Reading a designed interface on YbeY, edit by edit

The target is the endoribonuclease YbeY from Dehalococcoides mccartyi, part of a bacterial family known for its role in processing RNA. The sequence shown may be one domain of it. The binder is a minibinder of 76 residues.

Target sequence: MILFRHMEINIIVKPPFKKLVSAQFLKKIASETLKAQAADPSSELGIVITGQEEIKELNCKYRQLDEPTDVLSFYMLEENPENLTAPDDFPTPPDEATHLGEVIISYPQAELQAGAAGHSVNHELAFLLIHGVLHLLGYDHHETAAEAVMKSHQDIAMKHIREILE

Starting design: MRIKNLEEFDEVAQRLLRAAFRKRARAEGLDPEKTDFEIVDQEFDKDSGLVRYTWKQKVEDGEAEGSGSFVLNPKH

Predicted complex (target, then binder):
């Protein structure tokens, strides 16, 4: 028996934004990014498009900043990693899915930034979504060298999806 | 699947925790839809940005327990 495993990208667009944002567009951006990064094909990802108030509440609670932001990423760490050191425990089922995390984007903030940058909201949403996905894959920008690597991957991804934006 | 005390978390964190517990049930060879868990405690560490939690699960001869964590990556 052959087991099919598929990327599962679960998208929630909050009601005020449903007519403004295509879930299918977001799914395509995320799946192309994961493929380009050679992510496990059975990976899972959540995406939420929301408003300024909800993302501000998350930013305040988790970053101690009482202001909106454009994108936040939440990811899980390995559970009980110290319990997984024994070699006789290491067969991992090949069909086990890995949930990378959740990417939360403020549509109103993306709209403001798109206007300021002179490009479409879809372009900005794609940029923010790719940024969030790269964070879930372990990229960061705490240091100059890491920032340069993440920016390089960001630029490559944006170039790759240019036809989708057009 | 029922996860006791899940409602104490944001909707975003609830989605992460559901995924983690489904994975945990599958790793034990259990049906995720028929496996229940309880979140026992949680702690937010402002310095590291981690939310740590502990959990337990009833099994045939007692309770299994463990811990996990998740983190918010800042924008940029």
């Amino acid at each position: 028996m052959i087991l099919f495993r598929h990327m599962e990208i679960n998208i929630i667009v909050k009601p005020p934004f449903k007519k403004l944002v295509s879930a299918q567009f977001l799914k395509k951006i995320a799946s192309e990014t994961l493929k380009a990064q050679a992510a496990d094909p059975s990976s899972e990802l959540g995406i939420v498009i929301t408003g300024q108030e909800e993302i501000k509440e998350l930013n305040c609670k988790y970053r101690q900043l009482d202001e909106p932001t454009d994108v936040l990423s939440f990811y899980m760490l390995e559970e009980n990693p110290e319990n997984l050191t024994a070699p006789d425990d290491f067969p991992t089922p090949p069909d086990e899915a890995t949930h990378l995390g959740e990417v939360i984007i403020s549509y109103p903030q993306a709209e403001l930034q798109a206007g300021a940058a002179g490009h479409s909201v879809n372009h900005e949403l794609a940029f923010l979504l790719i940024h969030g996905v790269l964070h879930l894959l372990g990229y960061d920008h705490h240091e100059t060298a890491a920032e340069a690597v993440m920016k390089s991957h960001q630029d490559i991804a944006m170039k790759h999806i240019r036809e989708i934006l057009e | 699947m029922r996860i006791k005390n899940l409602e104490e978390f944001d909707e975003v964190a609830q989605r992460l925790l559901r995924a983690a517990f489904r994975k945990r049930a599958r790793a034990e060879g259990l049906d995720p839809e028929k496996t229940d868990f309880e979140i026992v405690d949680q702690e937010f560490d402002k310095d590291s940005g981690l939310v740590r939690y502990t959990w337990k699960q009833k099994v045939e001869d007692g309770e299994a327990e463990g811990s996990g964590s998740f983190v918010l990556n800042p924008k940029h």

The starting design sits on the target in two ways. Its first helix lays Val12, Arg15 and Leu16 against a patch that includes the target's Phe74, Glu102 and Ile104. Its last strand runs alongside the target strand from Ser73 to Leu77, and the two are joined backbone to backbone. Near the start of the helix, the binder's Asp10 forms a salt bridge with the target's Lys61 and a hydrogen bond with its Tyr62. At the far end, the binder's Lys75 pairs with the target's Asp70.

Structures and outcomes here are computed, not measured: a change in binding means a change in how a structure prediction model rates the interface of that variant. Whether any of these designs really binds is unknown. Each trial edits the running best, the most favored design up to that point.

Trial 1. Should leucine 17 to isoleucine, together with glutamate 65 to isoleucine, be avoided?
Prediction: No, the pair boosts modelled binding, and both edits are carried forward. The contacts don't explain why. On the helix, the binder's Leu17 only grazes the target's Met76, and Ile17 has no lasting contact. Residue 65, on the last strand, touches nothing on the target before or after.

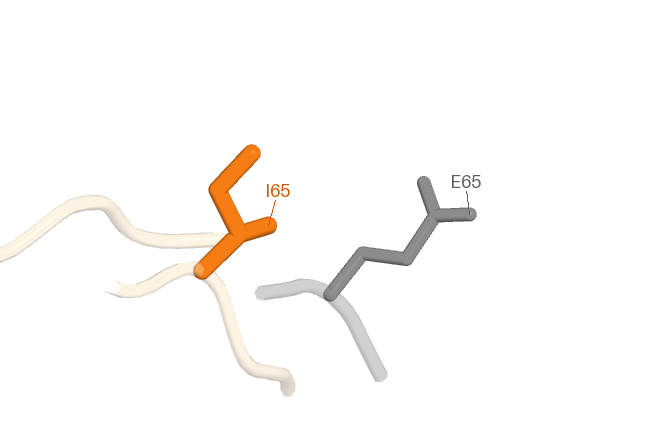
Close-up of glutamate 65 to isoleucine, with the old side chain in gray, the new one in orange and no target residue near enough to be drawn. Only one of the repeated predictions is pictured each time, with dashes for its possible hydrogen bonds; the text follows the consensus of the predictions, so the two can differ.

Trial 2. Comment on whether leucine 16 to lysine plus phenylalanine 44 to tyrosine favours or disfavours binding to the target.
Prediction: It disfavours binding, by a large margin, and the running best stands. Before the edits, the binder's Leu16 lies against the target's Met76, Gly101 and Glu102, while Phe44 stacks on Tyr62. Afterwards the model settles on no trustworthy arrangement, so there are no new contacts to read. A charged lysine probably suits this largely greasy spot poorly, though the edit at 44 could share the blame.

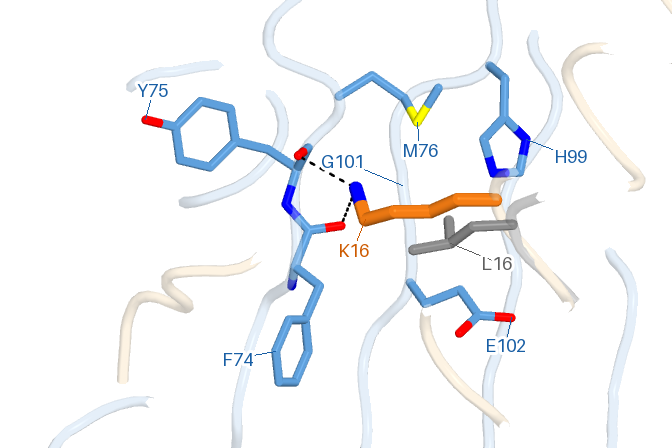
Close-up of leucine 16 to lysine, with the target's Phe74, Tyr75, Met76, His99, Gly101 and Glu102.

Trial 3. Would you expect valine 12 to alanine and lysine 46 to tyrosine to help this binder engage the target?
Prediction: No, engagement seems unaffected, and neither edit is kept. The smaller Ala12 still meets the target's Phe74 and Glu102 but loses Leu58 and Ile104. In a loop, Tyr46 reaches the target's Tyr62 and Arg63 as well as Gln64, which Lys46 already touched, and its backbone bonds to Arg63. The gains and losses may simply offset each other.

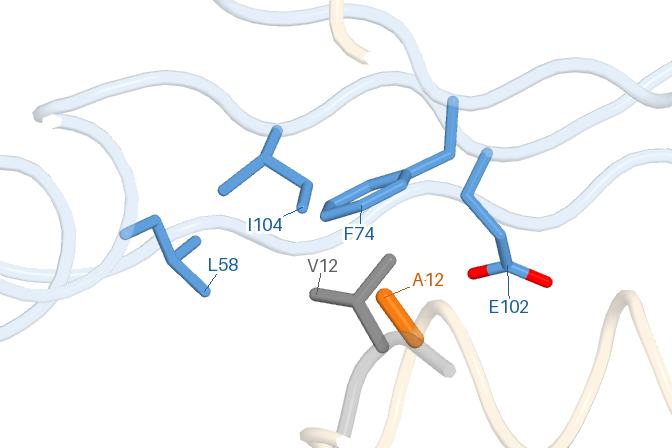
Close-up of valine 12 to alanine, with the target's Leu58, Phe74, Glu102 and Ile104.

Trial 4. Any binding benefit from leucine 16 to serine with tyrosine 53 to phenylalanine?
Prediction: No benefit, no harm; binding is modelled as about the same, and the running best is unchanged. Ser16 makes only fleeting contact with the target's Phe74, Met76, His99 and Glu102, where Leu16 was firmly seated. Phe53 still rests on the target's Met76, as Tyr53 did. The whole binder shifts a little, which may let other contacts compensate.

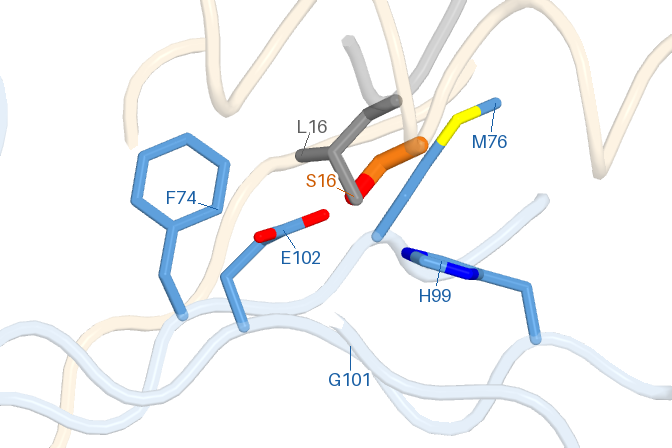
Close-up of leucine 16 to serine, with the target's Phe74, Met76, His99, Gly101 and Glu102.

Trial 5. Is binding to the target diminished in the variant with aspartate 10 to glutamine and lysine 23 to arginine?
Prediction: Yes, greatly diminished, so both edits are dropped. Asp10 had a salt bridge with the target's Lys61 and a hydrogen bond to Tyr62. Gln10 still touches both and bonds to Glu57 instead, but it has no charge to offer the lysine. Arg23 stays against the target's Glu96, just as Lys23 did. The lost charge pair is the likelier cause, though the edits weren't tested apart.

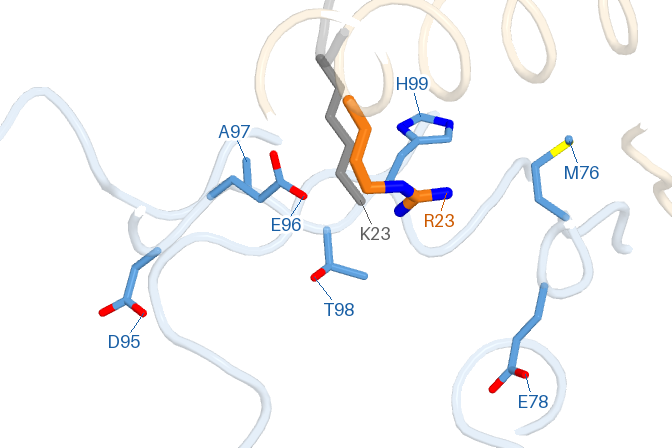
Close-up of lysine 23 to arginine, with the target's Met76, Glu78, Asp95, Glu96, Ala97, Thr98 and His99.

Trial 6. Hey, lysine 23 to glutamate with aspartate 47 to asparagine: good idea or bad idea for binding?
Prediction: Good idea, modelled affinity rises, and both edits join the running best. Lys23, on the helix, leaned on the target's Glu96. Glu23 turns to the loop beside it, where its side chain hydrogen-bonds to the backbone of Thr98 and His99. That new bond may help, but residue 47 has no lasting contact before or after, so its share is unknown.

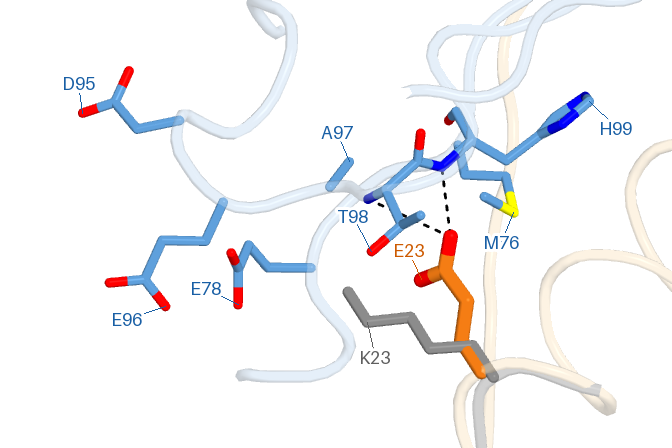
Close-up of lysine 23 to glutamate, with the target's Met76, Glu78, Asp95, Glu96, Ala97, Thr98 and His99.

Trial 7. Should phenylalanine 70 to glutamate and proline 74 to valine be avoided?
Prediction: No, together they boost modelled binding, and both are kept. Both positions lie on the binder's last strand. Phe70 rested on the target's Tyr62; Glu70 lies along Met76 and Glu78, and its side chain bonds to the backbone of Glu78. Pro74 touched the target's Phe90, whereas Val74 nestles among Tyr62, Arg63, Leu72 and Phe74. The pose shifts too, and the binder's Arg24 gains a salt bridge with the target's Glu78. A greasy valine plausibly suits its new neighbors, but the credit can't be divided.

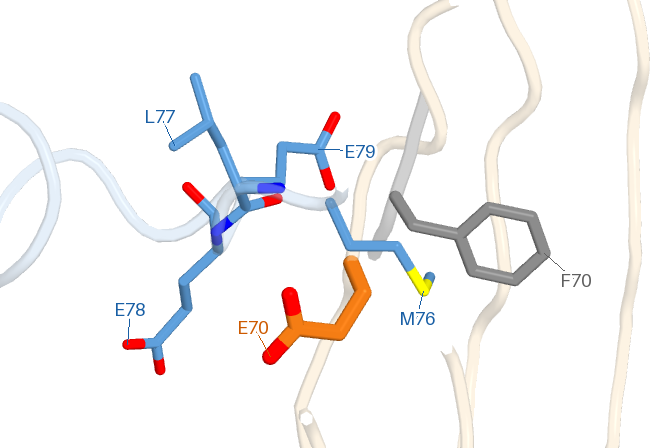
Close-up of phenylalanine 70 to glutamate, the old binder laid onto the new pose, with the target's Met76, Leu77, Glu78 and Glu79.

Trial 8. Comment on whether lysine 46 to phenylalanine plus asparagine 47 to methionine favours or disfavours binding to the target.
Prediction: It does neither, and the running best stays put. Phe46 swaps the target's Gln64 for Arg63. Met47 also touches Arg63 while keeping the backbone pairing with Tyr62 that Asn47 had. Elsewhere, the salt bridge between the binder's Arg24 and the target's Glu78 disappears, which may cancel any gain.

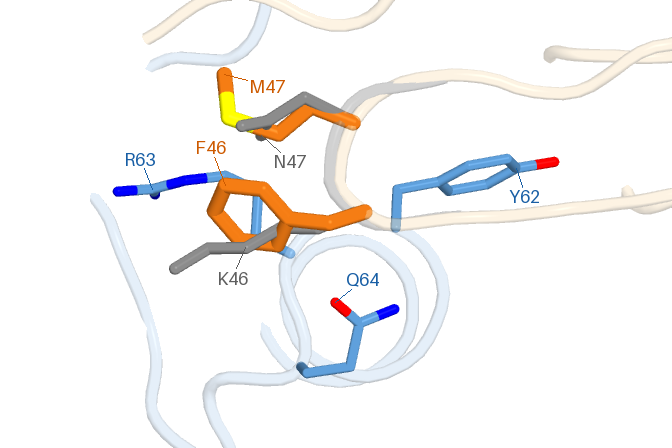
Close-up of lysine 46 to phenylalanine and asparagine 47 to methionine, with the target's Tyr62, Arg63 and Gln64.

Trial 9. Would you expect valine 12 to alanine and lysine 75 to arginine to help this binder engage the target?
Prediction: No, engagement seems unaffected, and the edits are set aside. Ala12 keeps the target's Phe74 and Ile104 but gives up Leu58 and Glu102. Arg75 keeps its backbone pairing with Ser73 and its place against His135, and adds Tyr75, yet loses the salt bridge Lys75 had with Asp140. That bridge may therefore matter less than the pairing.

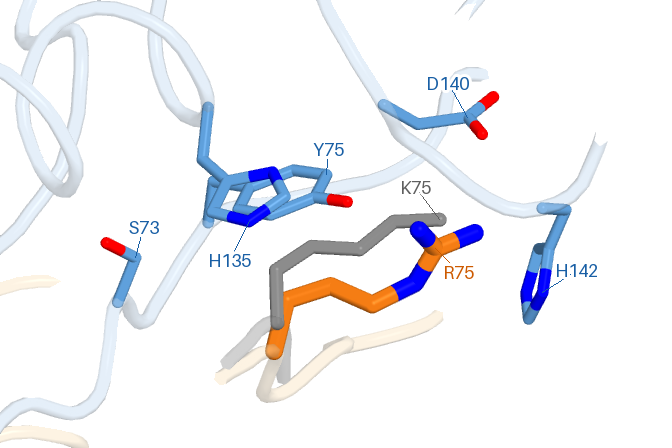
Close-up of lysine 75 to arginine, with the target's Ser73, Tyr75, His135, Asp140 and His142.

Trial 10. Any binding benefit from phenylalanine 9 to isoleucine with isoleucine 17 to lysine?
Prediction: None. It's a serious liability in the model, and the running best is unchanged. Residue 9 has no lasting contact either way. Ile17 rested on the target's Met76, and Lys17 touches nothing there. The pose shifts, and the backbone pairing between the binder's Asn47 and the target's Tyr62 is lost. A charged side chain is probably a poor match for a greasy methionine.

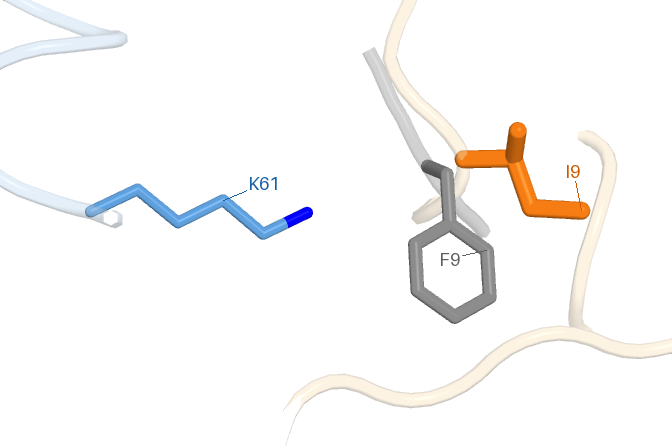
Close-up of phenylalanine 9 to isoleucine, with the target's Lys61.

Trial 11. Is binding to the target diminished in the variant with asparagine 47 to lysine and leucine 50 to valine?
Prediction: Yes, strongly diminished, and neither edit is kept. Lys47 loses the backbone pairing with the target's Tyr62, and Val50 no longer reaches Glu79, where Leu50 rested. Contacts from the binder's Asp10, Val12 and Arg15 thin out as well. Losing two anchors at once may loosen this edge, but the trial can't say which matters more.

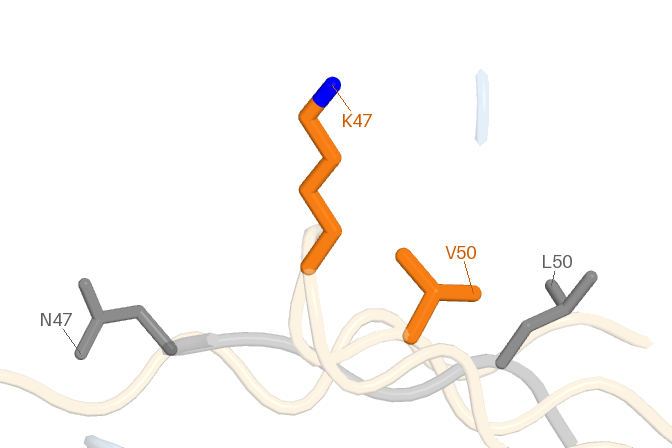
Close-up of asparagine 47 to lysine and leucine 50 to valine, the old binder laid onto the new pose, with no target residue near enough to be drawn.

Trial 12. Hey, leucine 50 to histidine with asparagine 73 to tryptophan: good idea or bad idea for binding?
Prediction: Bad idea; modelled binding drops, and the running best stands. Trp73 keeps the backbone pairing with the target's Tyr75 and adds Leu77. His50, however, loses Glu79, and the pairing of the binder's Asn47 with Tyr62 goes too, along with Glu70's bond to Glu78. The tryptophan's extra contact apparently doesn't make up for these losses.

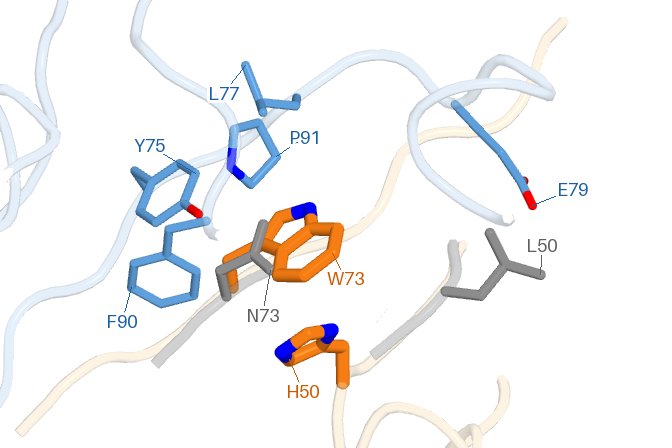
Close-up of asparagine 73 to tryptophan and leucine 50 to histidine, with the target's Tyr75, Leu77, Glu79, Phe90 and Pro91.

Trial 13. Should asparagine 73 to threonine and lysine 75 to asparagine be avoided?
Prediction: Not necessarily; the pair is neutral in the model, and the running best doesn't change. Thr73 keeps the backbone pairing with the target's Tyr75 and also touches Leu77. Asn75 keeps its own pairing with Ser73 and trades the salt bridge with Asp140 for a hydrogen bond to His135. With the strand pairing intact, these side chains seem interchangeable.

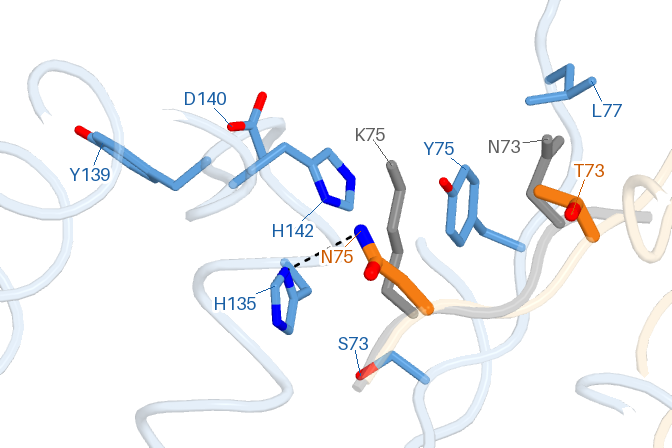
Close-up of lysine 75 to asparagine and asparagine 73 to threonine, with the target's Ser73, Tyr75, Leu77, His135, Tyr139, Asp140 and His142.

Trial 14. Comment on whether serine 69 to alanine plus asparagine 73 to arginine favours or disfavours binding to the target.
Prediction: It disfavours binding, so both edits are discarded. Ser69 paired with the target's Glu79 through its backbone and also hydrogen-bonded to it; Ala69, with no hydroxyl, has no lasting contact. Arg73 still lies on Tyr75 but loses the backbone pairing there. The weakened strand pairing is a reasonable suspect, with the two edits inseparable.

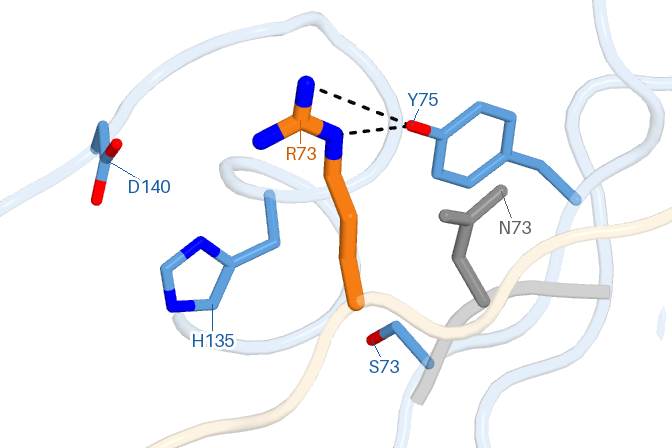
Close-up of asparagine 73 to arginine, the old binder laid onto the new pose, with the target's Ser73, Tyr75, His135 and Asp140.

Trial 15. Would you expect phenylalanine 44 to valine and leucine 72 to valine to help this binder engage the target?
Prediction: No, the pair should hinder engagement, and the running best is kept. Phe44 stacked on the target's Tyr62, while Val44 merely brushes Lys61. Val72 holds on to Tyr62 and Met76 but loses Phe74. Both new side chains are smaller, so they probably cover less of the target's greasy surface.

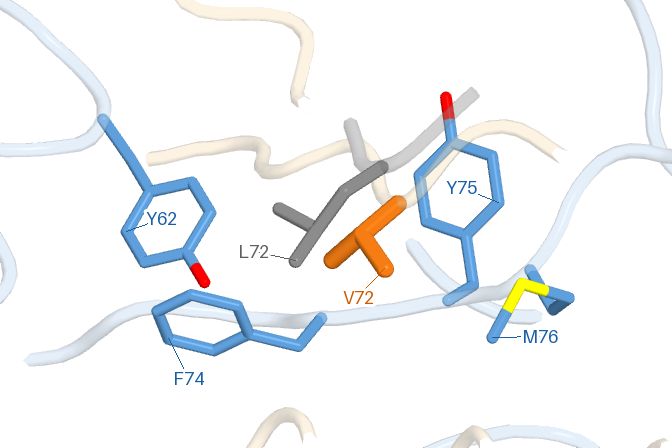
Close-up of leucine 72 to valine, with the target's Tyr62, Phe74, Tyr75 and Met76.

Trial 16. Any binding benefit from glutamate 8 to serine with alanine 13 to asparagine?
Prediction: No benefit, no harm, and the running best remains as it was. Residue 8 has no lasting contact before or after. Asn13 gains a hydrogen bond to the target's Tyr62, which Ala13 only grazed. Meanwhile Leu16 and Ile17 lose the target's Met76, which may offset the new bond.

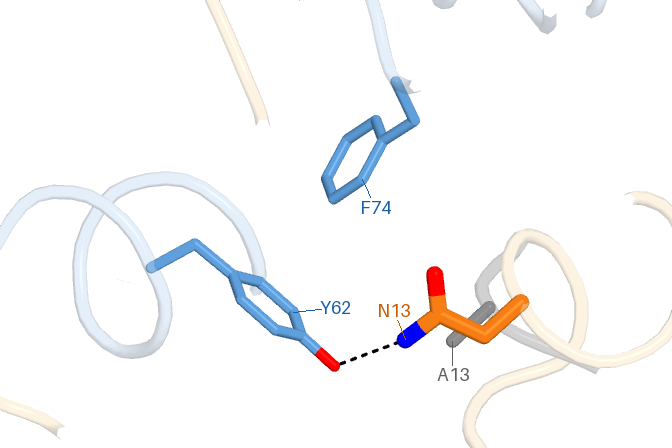
Close-up of alanine 13 to asparagine, with the target's Tyr62 and Phe74.

The overall best is the design that emerged from trial 7. It carries Ile17, Glu23, Asn47, Ile65, Glu70 and Val74, and it is predicted to bind far better than the starting design.

Final design: MRIKNLEEFDEVAQRLIRAAFRERARAEGLDPEKTDFEIVDQEFDKNSGLVRYTWKQKVEDGEAIGSGSEVLNVKH

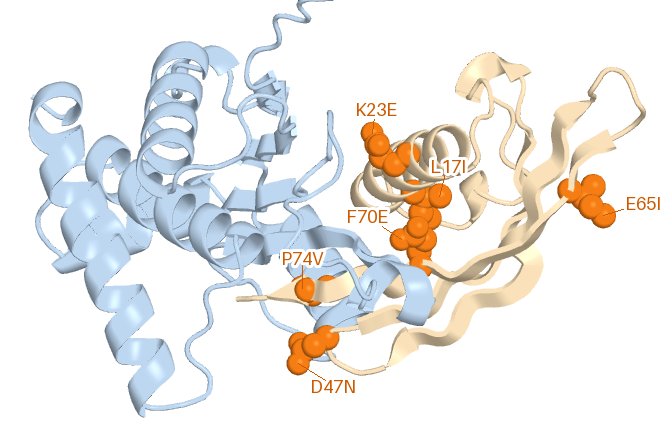
The whole final complex, with the target in pale blue, the binder in pale orange and the side chains that differ from the start as orange spheres.

What does this target want from a binder? The predictions favor a strand laid along the target's own edge. In the final model, the binder's residues 69, 71, 73 and 75 pair with the target's Glu79, Leu77, Tyr75 and Ser73, two residues further along than at the start. Position 69 is best left as serine. Position 73 accepts asparagine or threonine, while tryptophan and arginine appear only in weaker pairs. Position 75 tolerates lysine, arginine or asparagine. Between them, Glu70 and Val74 arrived together in a favored pair, and a full-sized leucine at 72 looks safer than valine.

On the helix, the predictions favor greasy side chains at 16 and 17, facing the target's Met76 and its neighbors. Lysine at either position came with a large predicted loss, although serine at 16 and alanine at 12 were tolerated. Keep an acid at 10 for the target's Lys61. Glutamate at 23 is favored, with some doubt: its bonds to the target's loop are absent from the final model, which places it near the like-charged Asp95.

At the remaining edge, keep phenylalanine at 44 for Tyr62, leucine at 50 for Glu79, and a residue at 47 that preserves the backbone pairing with Tyr62, as asparagine and methionine do. Avoid lysine there. Most of these edits were tried in pairs, so each single lesson is a lead to test, not a settled rule.